The surface that concerned us lay on 6-carboxy-5,6,7,8-tetrahydropterin synthase from Planctomycetota, where a helix ran into a loop beside a strand. A nanobody covered this largely polar patch with its CDRs and part of its framework.

The target sequence: MFTISVETHFQASHQLTLPDGSKEPVHNHDWVVTASLSSEKLNNMGVVMDFHTLKAMVDKTVAGFDNTALDNISYFQQNNPSAENVAKYIYDKLRNELHEGVKLRSIRVVEEPGCSAKFRE

The starting nanobody: EVQLVESGGGLVQPGGSLTLSCAASGFTLIGKNSAWYRQAPGKKRELVAGITSDGQINYMDSVKGRFTISRDNAKNSVYLQMNSLRAEDTAVYYCATSIYINGKRVKVWGQGTLVTVSS

Predicted structure:
Amino acid sequence: MFTISVETHFQASHQLTLPDGSKEPVHNHDWVVTASLSSEKLNNMGVVMDFHTLKAMVDKTVAGFDNTALDNISYFQQNNPSAENVAKYIYDKLRNELHEGVKLRSIRVVEEPGCSAKFRE
Amino acid sequence: EVQLVESGGGLVQPGGSLTLSCAASGFTLIGKNSAWYRQAPGKKRELVAGITSDGQINYMDSVKGRFTISRDNAKNSVYLQMNSLRAEDTAVYYCATSIYINGKRVKVWGQGTLVTVSS
């Protein structure tokens, strides 16, 4: 089993709604995203997938988050913009763009140093 | 050659107003999220205001009602109207936009424009 990972980042704010309906303060973060893919076999070039191709797919997936409030994204109007839900959103979007012979293993999202959430199936 | 150029910073008294401009060249702002950030000495750079590709706008809490972000696609520019300025608004202001070059997402920053609010 071979695993590859690519990392990207975006800058965005978020505001969580607490269970009592009140809202936390708006927080700005440099979010770090790691996408991990796995395969049992390598292709003709001896790789799982080209790193630049995978990074471009992840960058496209998170482009709408950069320079904005996550709360403006319709998905996060129905799902609190927690690091967990951000990871799940990115996972679901990227999974739909991957075909043939590779598995999206996980999406890890770092909200701030030492604070991360990971989503996998 | 891609760049963002900020202008309009300066010294202003508390309660005063400034308009910051950010002109993009080498690429179009259409279809992109753009934002104004600021960085005061000793502090992290923070998102002040953003405008999404489809025109949704966000502000940090401390500037709501005082600052207005806008975009003029014909002039390929983003603006920040700053009213009722306070000493805490003193910072270097940067505009930023992310673009794609050769399939890679690249964040473009301006050089920054200094805003000083002082009595």

Every structure and binding outcome here was computed, and none was measured. Each mutant was built on the best design so far, the incumbent, and compared with it. Mutations were always in the binder, and numbering ran sequentially along each chain, not by an antibody scheme.

## Arg105→Leu

The model suggested that Arg105→Leu lowered affinity. This CDR3 arginine had formed salt bridges with target Asp59 and Asp66 and hydrogen bonds with Thr8 and the His9 backbone. Leucine could supply neither, and the mutant had no reliable pose.

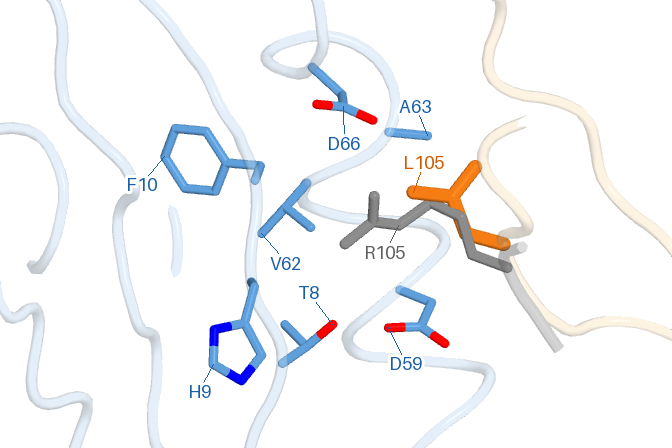
Arg105→Leu, with the old side chain gray, the new one orange, and target residues including His9, Asp59 and Asp66 blue. In every panel, a dashed line is a polar contact in that particular model; only those that persist from model to model count as bonds in the text.

## Tyr100→Gly

What Tyr100→Gly did to predicted binding was weaken it. The CDR3 tyrosine had hydrogen-bonded to the backbone of target Asp59 and Lys60. The mutant's placement was uncertain, but glycine removed the whole side chain and may have loosened the loop.

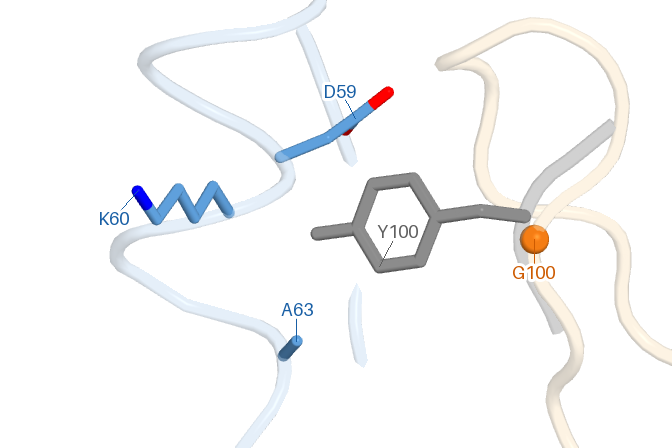
Tyr100→Gly beside target Asp59, Lys60 and Ala63.

## Ser98→Leu

With Ser98→Leu, what we saw was looser modelled binding. This CDR3 serine had hydrogen-bonded to target Asp66. No dependable pose emerged, though leucine presumably put greasy bulk against a carboxylate that needed a donor.

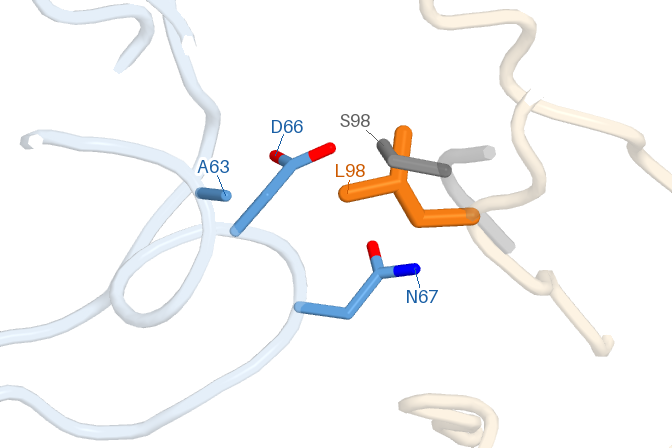
Ser98→Leu beside target Ala63, Asp66 and Asn67.

## Gln56→Phe

The Gln56→Phe mutant was predicted to associate less readily than the incumbent. The CDR2 glutamine had rested against target Asn72. An aromatic ring may have suited that polar neighbour poorly, although its contacts could not be established.

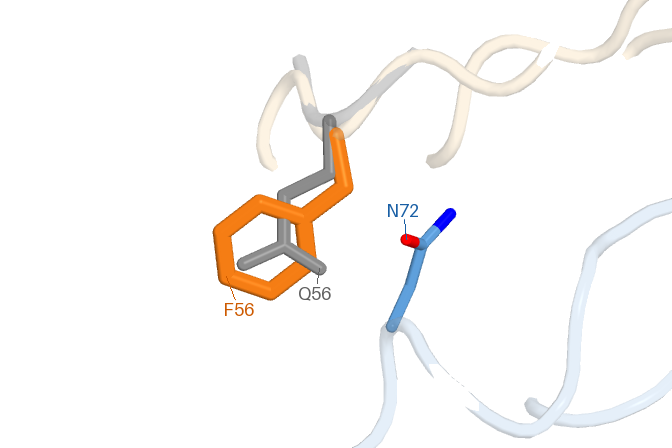
Gln56→Phe laid onto the earlier design's pose, near target Asn72.

## Asn33→Lys

The Asn33→Lys mutant was expected to bind less avidly than the incumbent. In CDR1, asparagine had hydrogen-bonded to the backbone of target Gly64 and Asp66. Lysine gave no trustworthy pose, perhaps being too long for so close an approach.

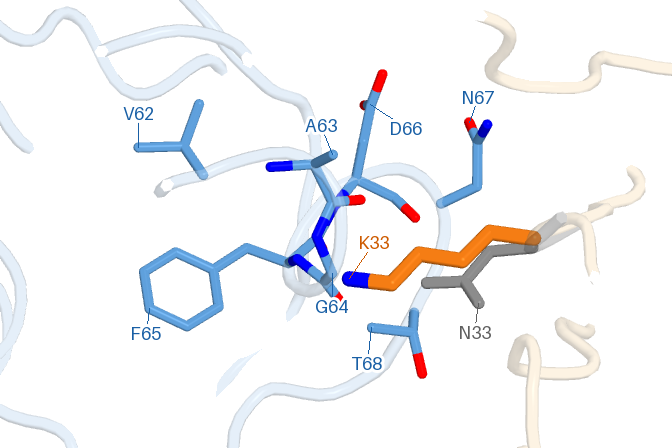
Asn33→Lys laid onto the earlier design's pose, near target Gly64, Asp66 and Asn67.

## Arg105→Ser

For the binder carrying Arg105→Ser, computed association was disfavored, and the starting design remained the incumbent. The geometry was unresolved, but serine lacked the charge and reach to link target His9, Asp59 and Asp66. Polarity alone seemed insufficient.

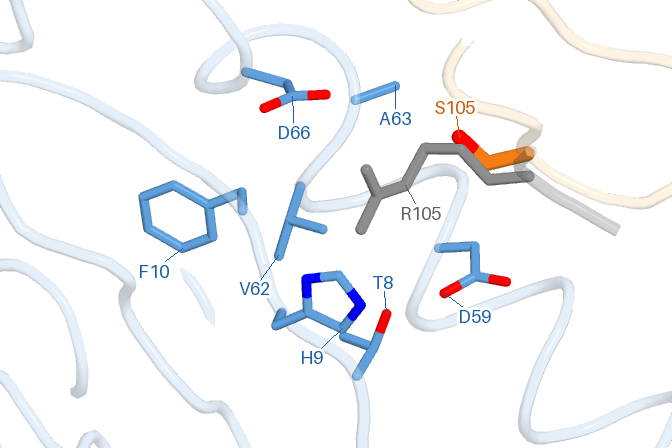
Arg105→Ser beside target Thr8, His9, Asp59 and Asp66.

## Tyr100→Phe

The model suggested that Tyr100→Phe left affinity far higher, and this mutant became the incumbent. Tyrosine's hydrogen bonds gave way to packing against target Asp59, Lys60 and Ala63. Binder Gln56 also gained a hydrogen bond to the target's Asn72 backbone, and binder Ser98 to target Asn67. Taken with the glycine result, this implied that the ring mattered and lay better on the helix without a hydroxyl to satisfy.

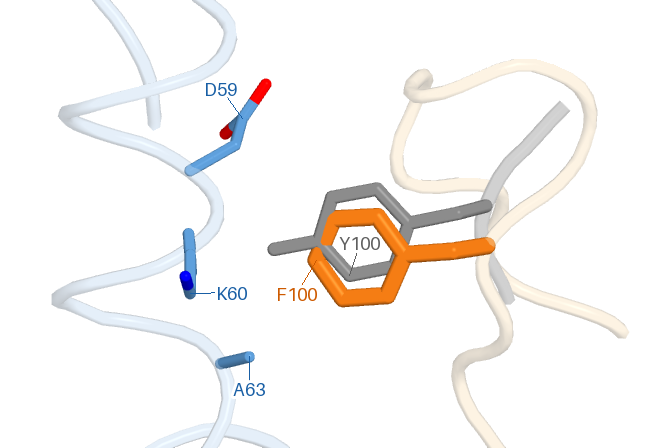
Tyr100→Phe beside target Asp59, Lys60 and Ala63.

## Asn33→Arg

What Asn33→Arg did to predicted binding was weaken it greatly. No credible pose showed what replaced asparagine's bonds to the target backbone. As with lysine, a long cation probably fitted badly where a compact amide had sat.

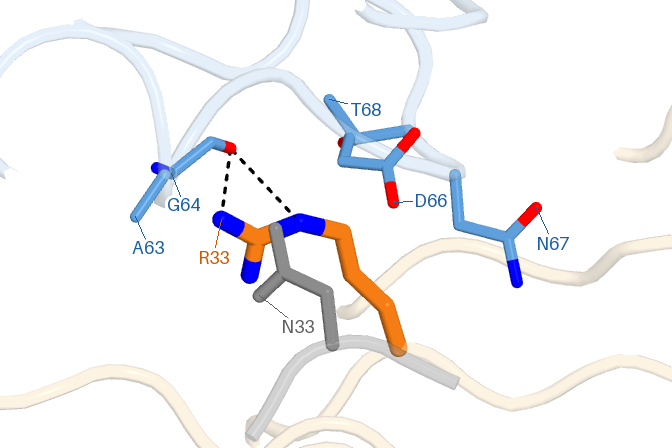
Asn33→Arg beside target Gly64, Asp66 and Asn67.

## Ser98→Val

With Ser98→Val, we saw much looser computed binding. The incumbent's serine hydrogen-bonded to target Asp66 and Asn67. Valine could not be placed reliably, but its modest size suggested that losing the hydroxyl, or adding a branch, was damaging enough.

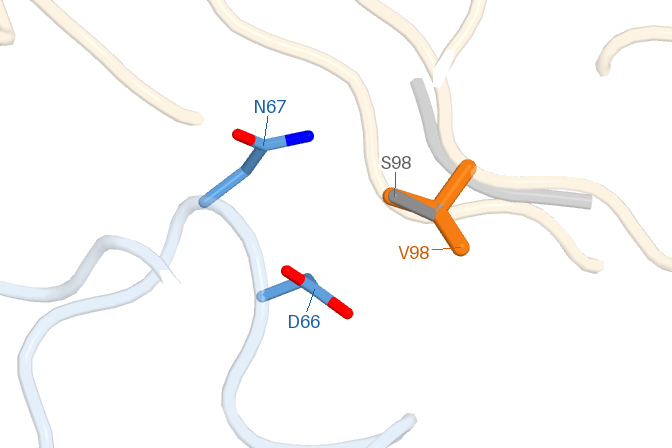
Ser98→Val beside target Asp66 and Asn67.

## Lys107→Arg

The Lys107→Arg mutant associated less readily in the model. Arginine preserved this CDR3 position's salt bridge to target Asp66 and hydrogen bond to Asn67, but the hydrogen bond to Gln11 became packing. Binder Ser98 also lost its bond to target Asn67, so the larger group may have disturbed the polar network.

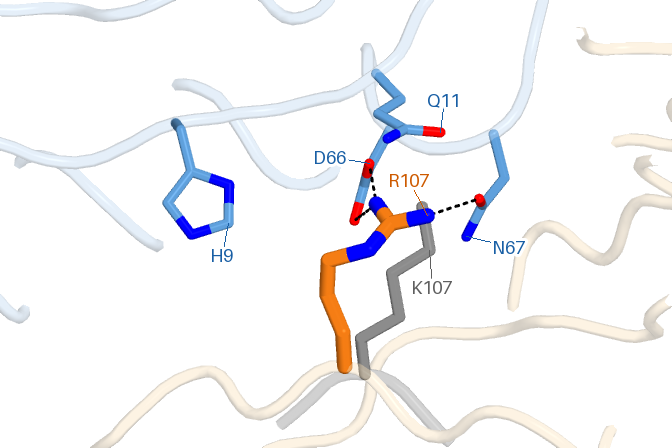
Lys107→Arg beside target His9, Gln11, Asp66 and Asn67.

## Ala96→Thr

The Ala96→Thr mutant was expected to bind far less avidly than the incumbent. Alanine, at the base of CDR3, had only grazed target Asn67, and the new pose was uncertain. The contacts did not explain so large a loss.

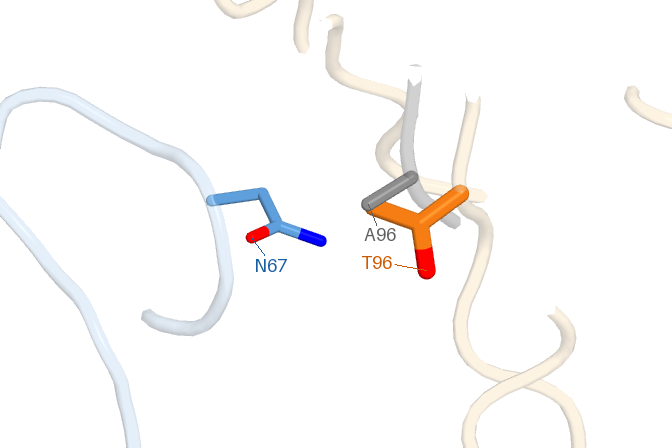
Ala96→Thr beside target Asn67.

## Gln56→Thr

For the binder carrying Gln56→Thr, predicted association was disfavored. Threonine still leaned on target Asn72 but lost glutamine's hydrogen bond to that residue's backbone, probably because it was too short.

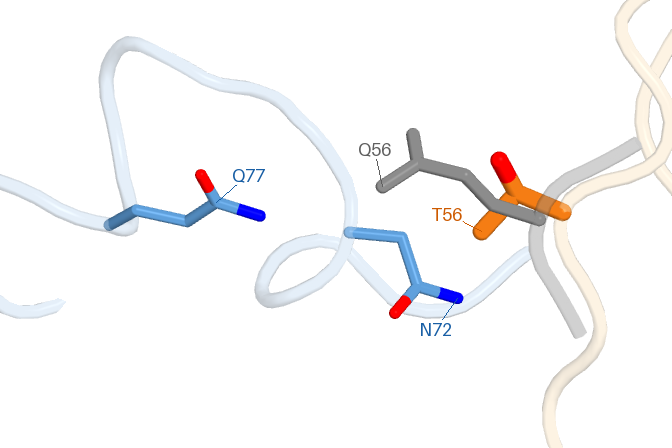
Gln56→Thr beside target Asn72 and Gln77.

## Ser98→Lys

The model suggested that Ser98→Lys left affinity far lower. A positive charge near target Asp66 might have looked attractive, yet no convincing arrangement replaced serine's hydrogen bonds. After leucine and valine, limited room seemed a likely common factor.

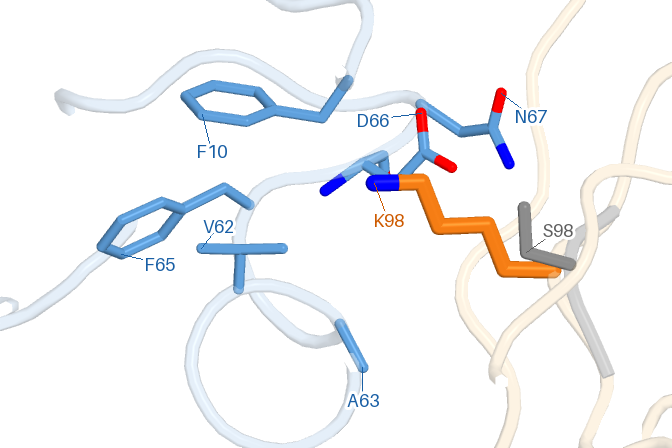
Ser98→Lys laid onto the earlier design's pose, near target Phe10, Asp66 and Asn67.

## Lys107→Gln

What Lys107→Gln did to predicted binding was strengthen it, and the mutation joined Phe100 in the new incumbent. Glutamine gave up the salt bridge to target Asp66, kept the hydrogen bond to Asn67, and packed against Gln11 instead of bonding to it.

Elsewhere, binder Leu47 gained packing on target Ser13 and Ala69, and binder Asn33 shifted a hydrogen bond from the target's Gly64 backbone to Ala63. Binder Ala35 and Tyr37 lost packing on target Asn67 and Gln11, respectively. The neutral amide may have been cheaper to bury than lysine or arginine.

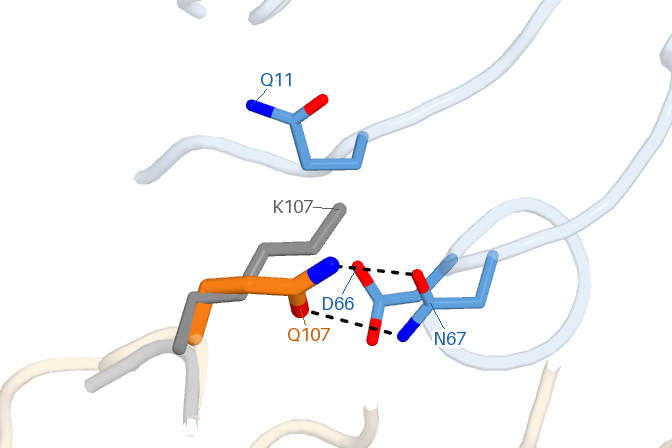
Lys107→Gln, with the old binder laid onto the new pose, near target Gln11, Asp66 and Asn67.

## Lys104→Leu

With Lys104→Leu, we saw essentially steady modelled binding, and the incumbent stayed. The CDR3 lysine had brushed target His9 and Lys55, and leucine brushed only Lys55. Neither appeared to contribute much.

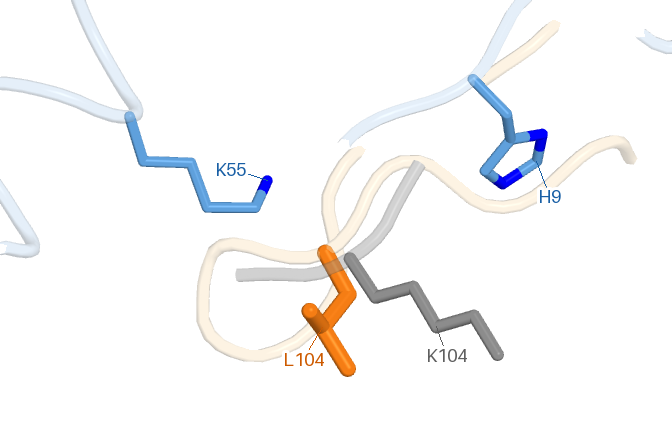
Lys104→Leu beside target His9 and Lys55.

## Ala96→Gln

The Ala96→Gln mutant was predicted to associate less readily. Glutamine turned a glancing contact with target Asn67 into a hydrogen bond, and binder Asn33, Ala35 and Tyr37 gained contacts too. However, binder Leu47 came off target Ser13 and Thr68, and binder Asn33 lost its bond to the target's Ala63 backbone. As perhaps with threonine, accommodating extra bulk seemed costly.

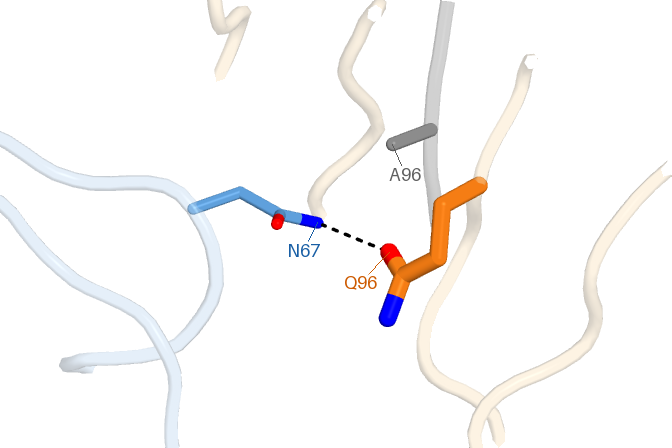
Ala96→Gln beside target Asn67.

## Ser98→Asn

The Ser98→Asn mutant was expected to bind less avidly. Asparagine kept the hydrogen bond to target Asp66 and added packing there, while other binder residues gained contacts with target Asn67. Yet binder Leu47 left target Ser13 and Ala69, and binder Asn33 lost the target's Ala63 backbone. Even a suitable donor seemed too large here.

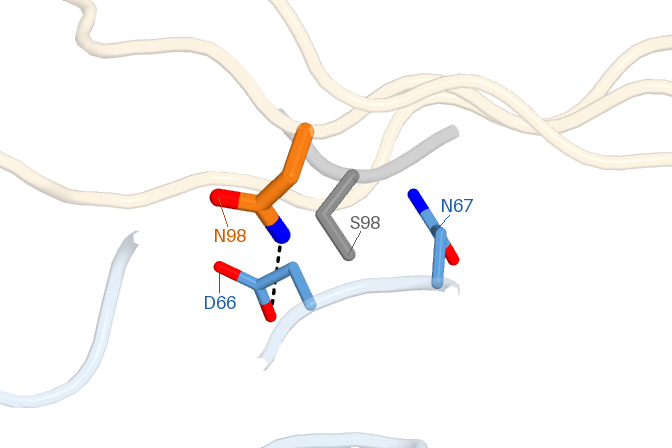
Ser98→Asn beside target Asp66 and Asn67.

## Tyr59→Asn

For the binder carrying Tyr59→Asn, computed association was about on par with the incumbent, which was retained. Both side chains at this CDR2 position merely skimmed target Asn72. Binder Asn58 gained a hydrogen bond to the target's Ala69 backbone, without evident benefit.

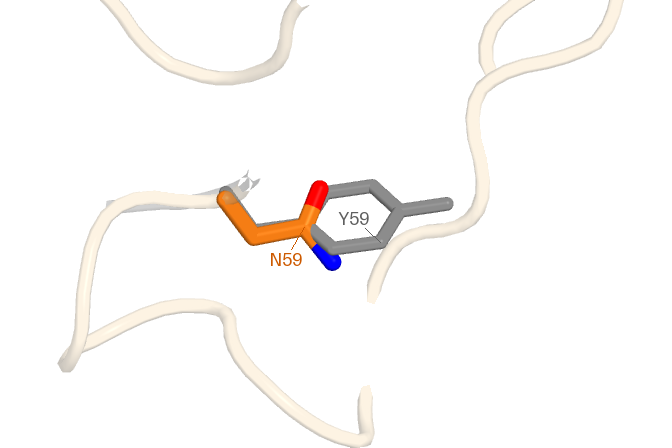
Tyr59→Asn, with no target residue close enough to be drawn.

## Asn58→Lys

The model suggested that Asn58→Lys left affinity much lower. In CDR2, lysine lay against target Ala69 and Asn72 just as asparagine had, and binder Ala35 and Tyr37 even regained packing. The contacts did not account for the loss, though partly burying a charge was one possibility.

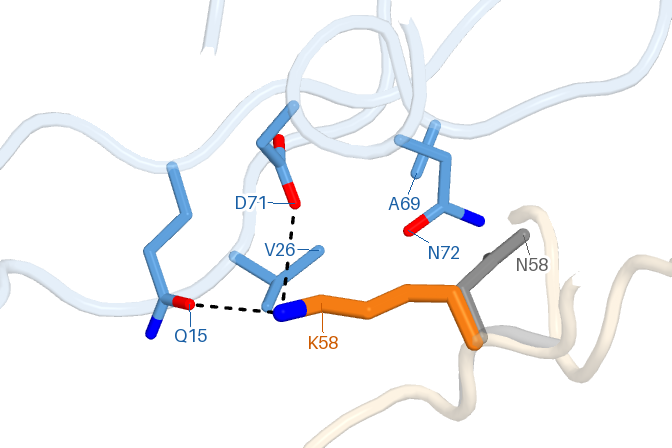
Asn58→Lys, with the old binder laid onto the new pose, near target Ala69, Asp71 and Asn72.

## The preferred binder

The best design of the series carried Tyr100→Phe and Lys107→Gln. It was predicted to bind far better than the start, with moderate confidence in its modelled interface.

Its sequence: EVQLVESGGGLVQPGGSLTLSCAASGFTLIGKNSAWYRQAPGKKRELVAGITSDGQINYMDSVKGRFTISRDNAKNSVYLQMNSLRAEDTAVYYCATSIFINGKRVQVWGQGTLVTVSS

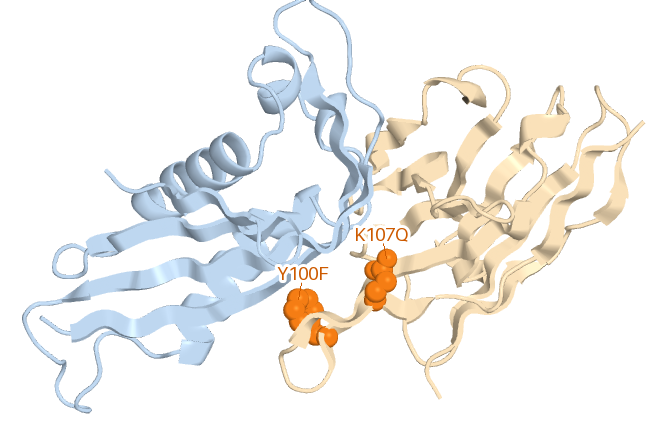
The final complex, with the target pale blue, the binder pale orange, and the side chains of binder Phe100 and Gln107 as orange spheres.

Against the target helix, the predictions favored phenylalanine at binder position 100, over tyrosine or glycine, and a long cation, Arg105, bridging target Asp59 and Asp66. Against the loop they favored compact polar binder residues: Asn33 for the backbone, Ser98 for target Asp66, and Asn58 beside target Ala69. A neutral amide at binder position 107 served target Gln11 and Asn67, with support from framework Tyr37 and Leu47. Glutamine remained preferable at binder position 56, although it was not among the final contacts, while positions 59 and 104 tolerated the mutations tried.

The predictions argued against enlarging binder Ala96 or Ser98, replacing Arg105, or placing positive charge at positions 33, 58, 98 or 107. Despite the target's aspartates, a close fit appeared to count for more than added charge.